# A nanobody against a hydrogenase-2 assembly chaperone

The surface covered by this nanobody was a patch of short strands and neighboring loops on the hydrogenase-2 assembly chaperone from Providencia. It mixed acidic, basic and hydrophobic side chains.

Target sequence: MSDDIKGYEANPRPLVEAAFQRVVEQSMHDLSFLHPTMPVYASDFVLFEHQWVGVVITPWMLSAVILPGPEQYWQRRSVGDKLGLILPYGEMTYTVGELEGLTQYLACSLMSPLDKGLSIEQGIHLVDDCRRILLSLPVSDPNIPQSPARRALFARHLKGA

Starting nanobody: EVQLVESGGGLVQAGGSLRLSCAASGRTFSIYGMGWFRQAPGKERTFVARISWSGDYTYYADSVKGRFTISRDNAKNTVYLQMNSLKPEDTAIYYCAAGDLPLLGGGFDYWGQGTQVTVSS

The predicted pose of the binder on its target:
Amino acid sequence: MSDDIKGYEANPRPLVEAAFQRVVEQSMHDLSFLHPTMPVYASDFVLFEHQWVGVVITPWMLSAVILPGPEQYWQRRSVGDKLGLILPYGEMTYTVGELEGLTQYLACSLMSPLDKGLSIEQGIHLVDDCRRILLSLPVSDPNIPQSPARRALFARHLKGA
Amino acid sequence: EVQLVESGGGLVQAGGSLRLSCAASGRTFSIYGMGWFRQAPGKERTFVARISWSGDYTYYADSVKGRFTISRDNAKNTVYLQMNSLKPEDTAIYYCAAGDLPLLGGGFDYWGQGTQVTVSS
Repeated sequence: MSDDIKGYEANPRPLVEAAFQRVVEQSMHDLSFLHPTMPVYASDFVLFEHQWVGVVITPWMLSAVILPGPEQYWQRRSVGDKLGLILPYGEMTYTVGELEGLTQYLACSLMSPLDKGLSIEQGIHLVDDCRRILLSLPVSDPNIPQSPARRALFARHLKGA
Repeated sequence: EVQLVESGGGLVQAGGSLRLSCAASGRTFSIYGMGWFRQAPGKERTFVARISWSGDYTYYADSVKGRFTISRDNAKNTVYLQMNSLKPEDTAIYYCAAGDLPLLGGGFDYWGQGTQVTVSS
């Protein structure tokens, strides 16, 4: 209880962008695998089942991000721990992360490293579309296993518009 | 902390129905994902059903699909398992469980002590 992480009452999008921008400035610069022009950009975050769900792009990756919601408390976990979670899109593995300025969060890498051929406009479009896709399929059939077809949808989306 | 207390178990004839309840106390119930597990004599505990925070998303073991329904009443801090068309193989101790990640697929950190269900032929 005393170690619990209180969730965010307000949309955490600005805090997410600030936290990842700080990583860019402090440690993720001048590396050969980085996309040369991609900024830090987050989708709008939306509440799903009392959790904040969004997607962020940085010079090194595209990631789904889940944060605790209003009046929610998470138990503190070990950074790097992995959890299988089911969103409407399907089951994916999330990793516990922690950055200055944020509570612990759950992240699922969607692309790492970034395709250096992506334009900024393509990256922004991708972020917003991925957030929508994660929450677009109903979980009315909860026995649907994670499938190659669902991963292929993400891959087709990542390739083109 | 959350504390979970199951009730509603008992002896029932095959083909009959029974409704289990799980009362939660401590922390706000509505922020937890909830589930039911069961353990037959001499067997490992197995998954039965789970329900998301809102109640809108549910998941069932194949062996109970179509016969069992999980639901929740967040105002009463209670989760239910409606069991219809009961079979002798449904005989088990039924456990209520809760986890701080209410999405489907999250783990369960809190467990009740269980309630016995016995289905006679």

Residues are numbered sequentially along each chain, without an antibody numbering scheme. All structures and binding outcomes were computed, and none was measured in the lab.

Each candidate carried one change and was compared with the baseline, the best design up to that point.

## 1. L104F

The change L104F, in CDR3, decreased predicted affinity. The leucine had rested against target I86 and shared a backbone hydrogen bond with it. With phenylalanine, the complex could not be modelled reliably, so the new contacts were unknown. A rigid aromatic ring may have been too bulky beside this strand.

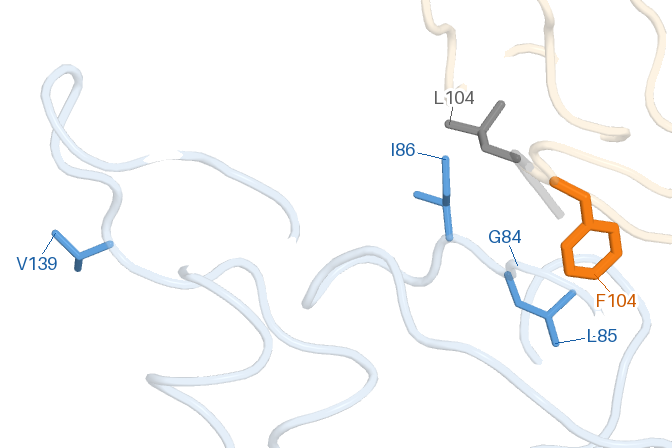
L104F near target G84, L85, I86 and V139, with the old side chain gray, the new one orange and target residues blue. Dashes in these pictures mark polar contacts in a single prediction; only those that persist from model to model count as bonds in the text.

## 2. D100G

With D100G, also in CDR3, predicted affinity fell sharply. The aspartate had formed a salt bridge with target R77, hydrogen-bonded to the backbone of Q75 and touched W74, while its own backbone bonded to Q72. The candidate had no dependable binding pose. Glycine offers no side chain for such interactions and probably also loosened the loop.

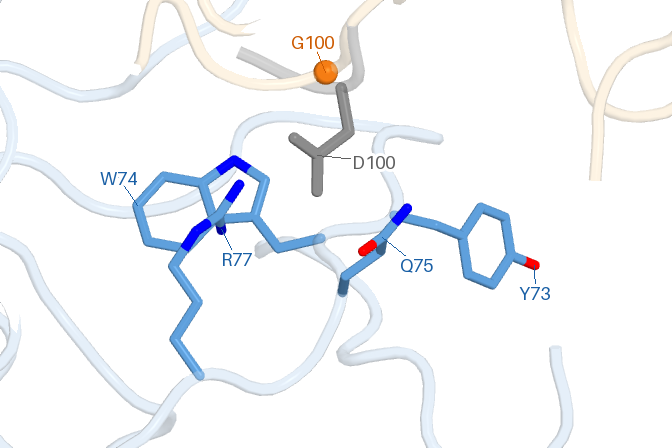
D100G laid onto the earlier design's pose, beside target Y73, W74, Q75 and R77.

## 3. G105S

G105S, farther along CDR3, increased predicted affinity and became the baseline. Glycine had only grazed target G84, L85 and I86. Serine made a backbone-to-backbone hydrogen bond with G84, gained side-chain hydrogen bonds to that backbone and to E91, and packed against G84, I86 and E91.

Binder L103 also gained a backbone bond with target I86, though binder R27, I31 and L101 lost some packing. A small hydroxyl side chain seemed well suited to fastening the loop along the target strand.

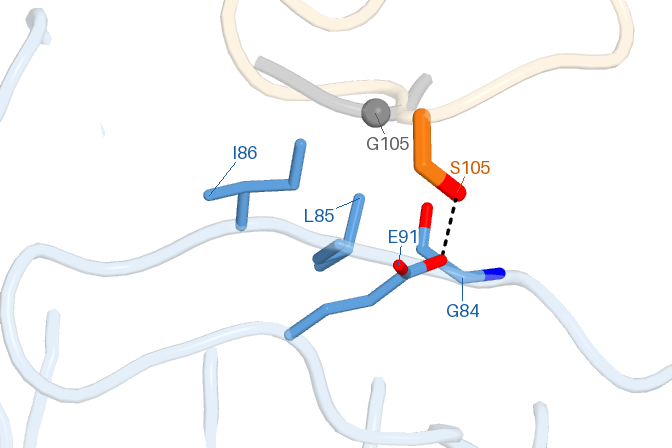
G105S with target G84, L85, I86 and E91.

## 4. I31H

Predicted affinity decreased with the CDR1 change I31H. Isoleucine and histidine both lay against target H50, so the contacts did not explain the decline. The baseline stayed as it was.

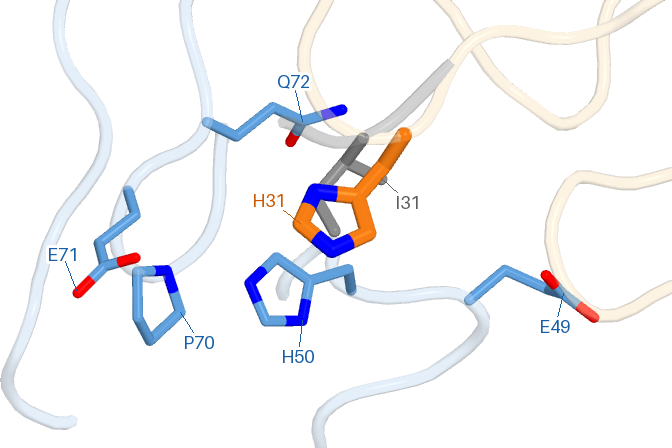
I31H near target E49, H50, P70, E71 and Q72.

## 5. S52N

S52N, in CDR2, brought a large decrease in predicted affinity. The serine had sat against target E49 and hydrogen-bonded to it, whereas the candidate yielded no trustworthy pose. Asparagine can donate hydrogen bonds too, but its larger amide may not have fitted so close to the glutamate.

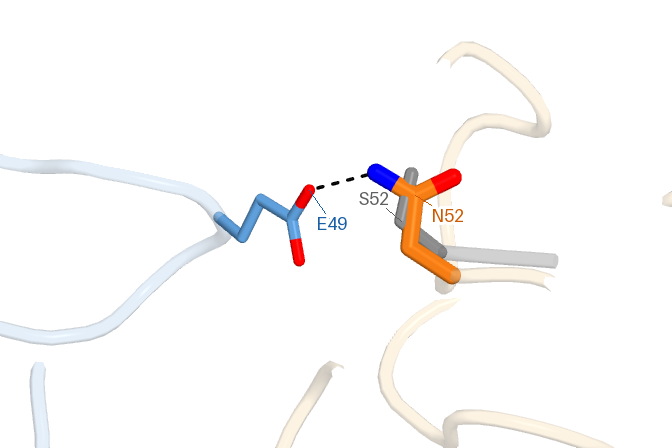
S52N beside target E49.

## 6. L104P

Under the CDR3 change L104P, predicted affinity dropped steeply. In this baseline the leucine leaned on target L85; with proline, the binder's placement became uncertain. Proline lacks a backbone NH and restricts the chain, which may have disturbed the strand pairing made by binder L103 and S105 on either side.

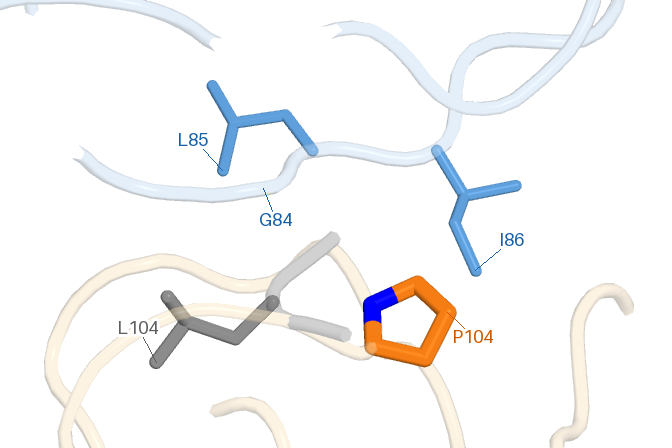
L104P with target G84, L85 and I86.

## 7. I31L

I31L left predicted affinity essentially unchanged, and the baseline kept isoleucine. The CDR1 contact with target H50 disappeared, and leucine found no lasting partner. Meanwhile, binder L103 traded packing on target E49 for I86. Touching H50 from position 31 therefore appeared dispensable.

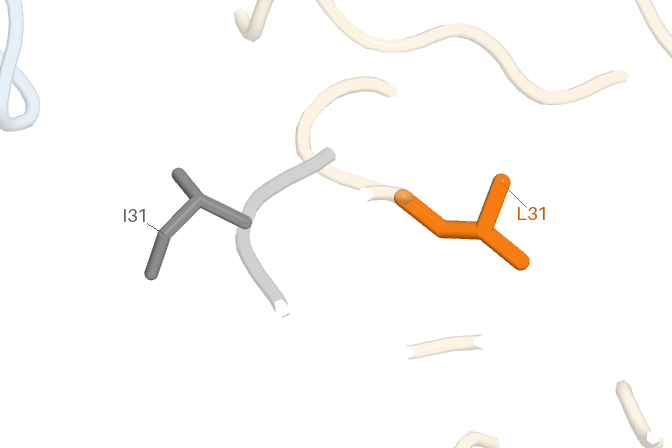
I31L, with the old binder laid onto the new pose and no target residue close enough to draw.

## 8. S54G

For S54G, in CDR2, the decrease in predicted affinity was large. Serine had hydrogen-bonded to target E49 through both its backbone and its hydroxyl. No convincing pose emerged with glycine, which removed the hydroxyl and added flexibility. Together with S52N, this suggested that E49 needed precisely placed donors around it.

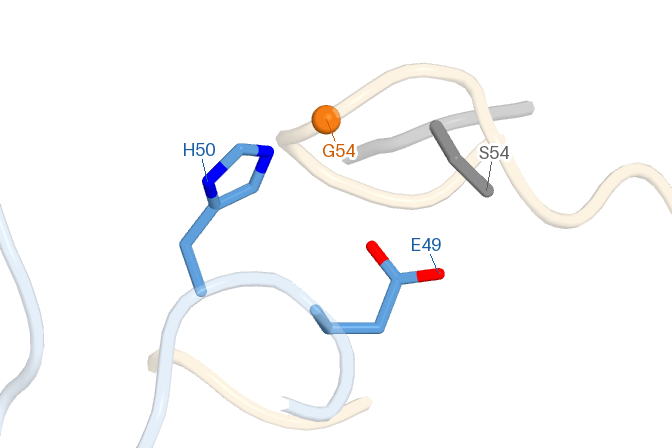
S54G beside target E49 and H50.

## 9. P102L

The CDR3 change P102L lowered predicted affinity considerably. Proline had nestled against target E49 and Q51, and the leucine candidate could not be positioned with confidence. The compact ring probably both fitted this spot and held the loop in shape.

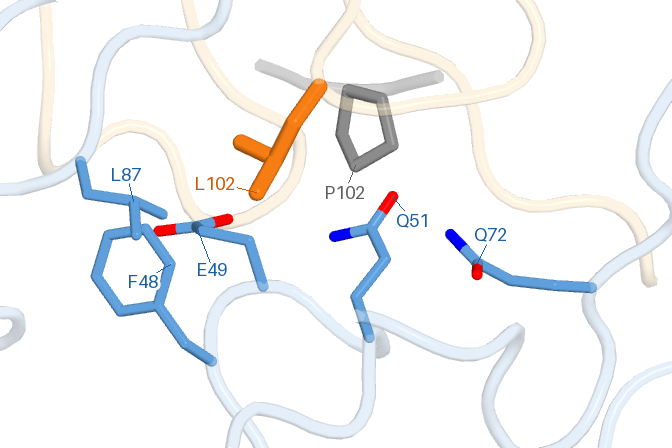
P102L among target F48, E49, Q51, Q72 and L87.

## 10. G99S

Predicted affinity increased with G99S, near the start of CDR3, and the change was carried forward. Glycine had made no consistent target contact, and serine only brushed target R77. However, binder L101 regained its packing on R77, and binder L104 now met target L83. The benefit may have been indirect, with serine steadying the loop.

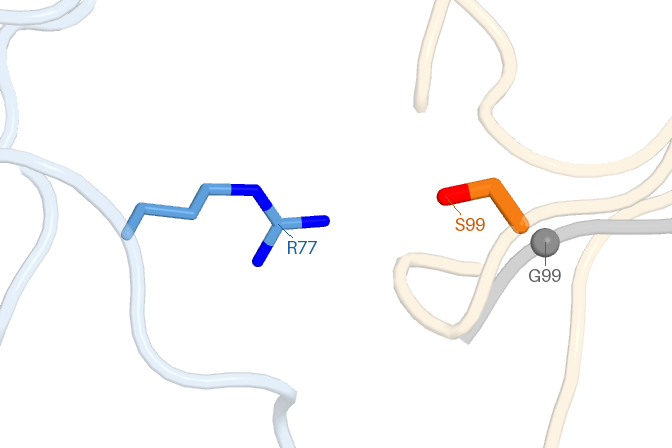
G99S near target R77.

## 11. D100E

D100E caused a large decrease in predicted affinity. Glutamate kept the aspartate's hydrogen bonds to target Q72 and Q75 and its salt bridge with R77, and added packing on W74, Q75 and R77. Those contacts alone did not account for the loss. Binder L101 did shift from target R77 to L85, so the extra methylene may have crowded its CDR3 neighbor.

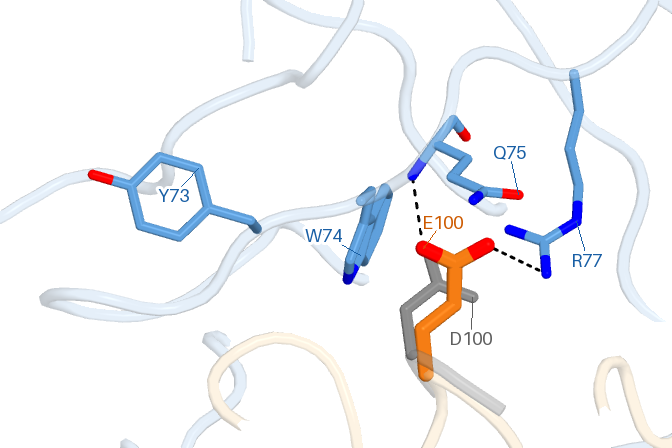
D100E with target Y73, W74, Q75 and R77.

## 12. D100Q

With D100Q, predicted affinity decreased substantially. Glutamine preserved the hydrogen bonds to target Q72 and Q75 but, being neutral, lost the R77 salt bridge. Binder L101, P102 and D109 also lost contacts with target R77, E49 and Q75, respectively. Since glutamate had fared poorly too, length probably mattered as well as charge.

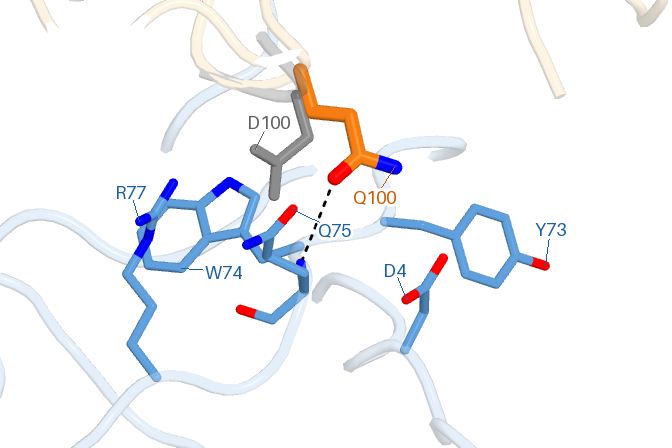
D100Q near target D4, Y73, W74, Q75 and R77.

## 13. L101A

A steep decrease in predicted affinity followed L101A. This CDR3 leucine had packed against target W74, R77 and L106, whereas alanine scarcely reached R77 and L85. The pose shifted: binder P102 moved onto target W74 and L106, and binder D100 lost its hydrogen bonds to target Q72 and Q75. The leucine apparently filled a hydrophobic space that kept the loop seated.

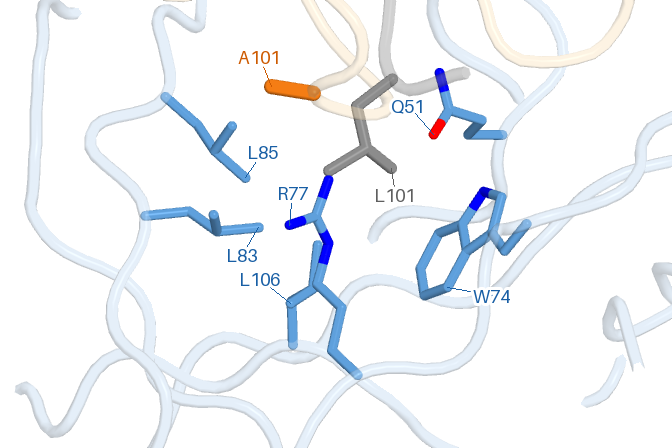
L101A among target Q51, W74, R77, L83, L85 and L106.

## 14. S30R

S30R, in CDR1, increased predicted affinity and joined the baseline. Serine had no regular partner on the target, but arginine formed a salt bridge with target D4, which binder R27 also engaged. Its length and positive charge likely let it reach an acidic group that serine could not.

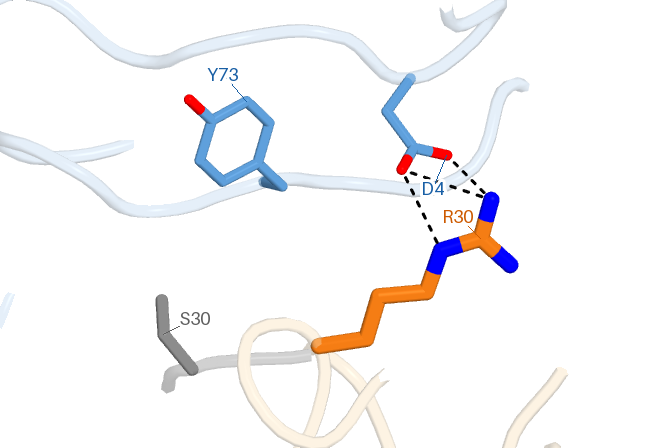
S30R near target D4 and Y73, with the old binder laid onto the new pose.

## 15. L104V

Predicted affinity held about level with L104V, and the baseline kept leucine. Valine touched target L85 where leucine had touched L83, and binder L103 lost its packing on target E49. Unlike phenylalanine or proline, a smaller branched aliphatic residue seemed acceptable at this CDR3 position.

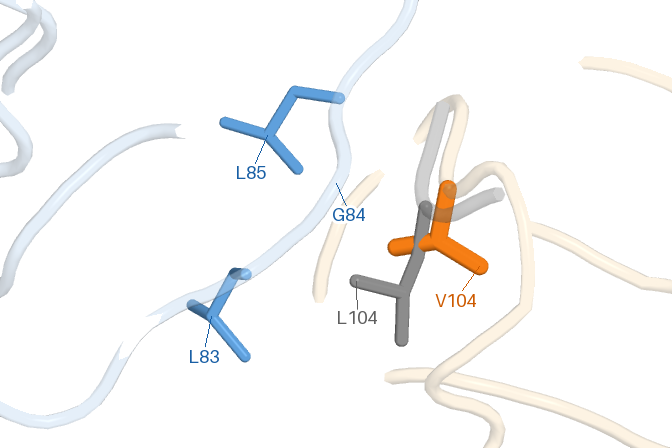
L104V beside target L83, G84 and L85.

## 16. D100N

D100N decreased predicted affinity. Asparagine still touched target W74 and bonded to the Q75 backbone, and it added a bond to the Y73 backbone and packing on Q75. It lost the Q72 bond and the R77 salt bridge, while binder Y110 replaced D109 in hydrogen-bonding to target Q75. The decline was milder than with glutamate or glutamine, suggesting that aspartate's shape was valuable even without its charge.

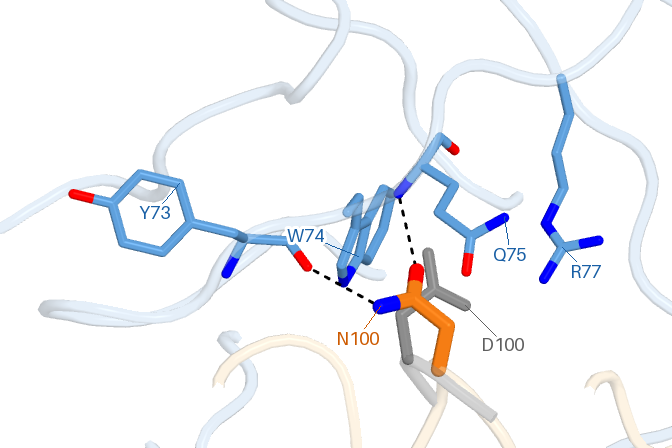
D100N with target Y73, W74, Q75 and R77.

## 17. D100S

Predicted affinity was much lower with D100S. Serine retained only the backbone bond to target Q72, giving up the aspartate's contacts with W74, Q75 and R77. Binder D109 also lost its bond to target Q75, and binder W53 its packing on target E49. A short, neutral side chain apparently could not span this site.

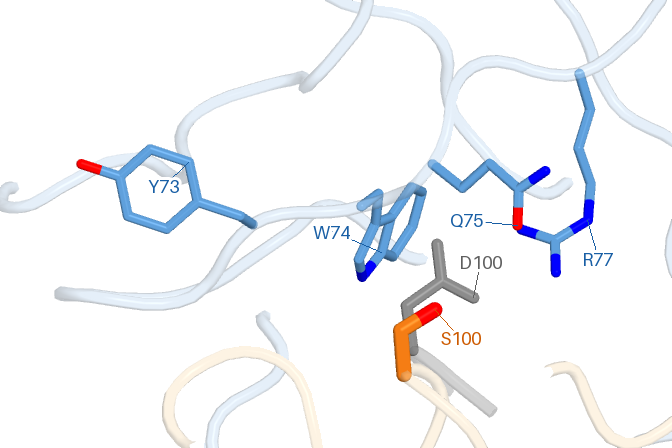
D100S beside target Y73, W74, Q75 and R77.

## What this target wants from a binder

The best design was candidate 14, which combined G105S, G99S and S30R. Its predicted affinity was far higher than that of the starting nanobody, and its interface was modelled with confidence.

Final nanobody: EVQLVESGGGLVQAGGSLRLSCAASGRTFRIYGMGWFRQAPGKERTFVARISWSGDYTYYADSVKGRFTISRDNAKNTVYLQMNSLKPEDTAIYYCAASDLPLLSGGFDYWGQGTQVTVSS

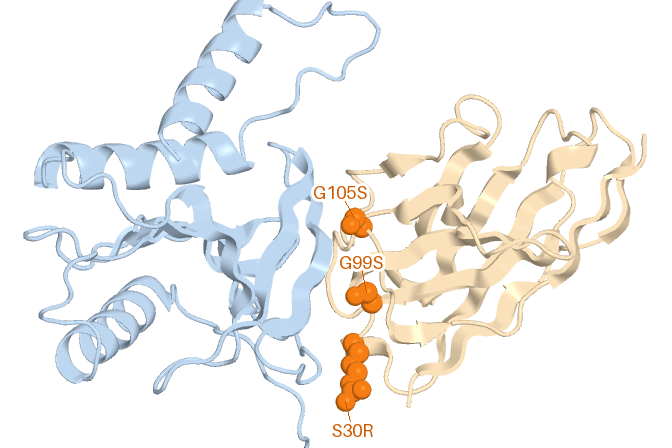
The whole final complex, with the target pale blue, the binder pale orange and the side chains changed from the start as orange spheres.

In CDR3, the predictions favored a short, acidic aspartate at 100, facing target R77 and the Q75 backbone, and a hydrophobic leucine at 101, against target W74 and L106. They favored proline at 102, a branched aliphatic residue at 104, and serines at 99 and 105, the latter bonding to target G84 and E91. Binder L103, never varied, paired with the backbone of target I86.

In CDR2, they favored small hydroxyl donors at 52 and 54 around target E49. In CDR1, they favored a long, basic side chain at 30 to reach target D4, and accepted either isoleucine or leucine at 31.

The predictions argued against every replacement tried for binder S52, S54, D100, L101 and P102, against histidine at 31, and against phenylalanine or proline at 104. Overall, they favored preserving that closely fitted core and adding polar side chains where the binder had made little or no contact.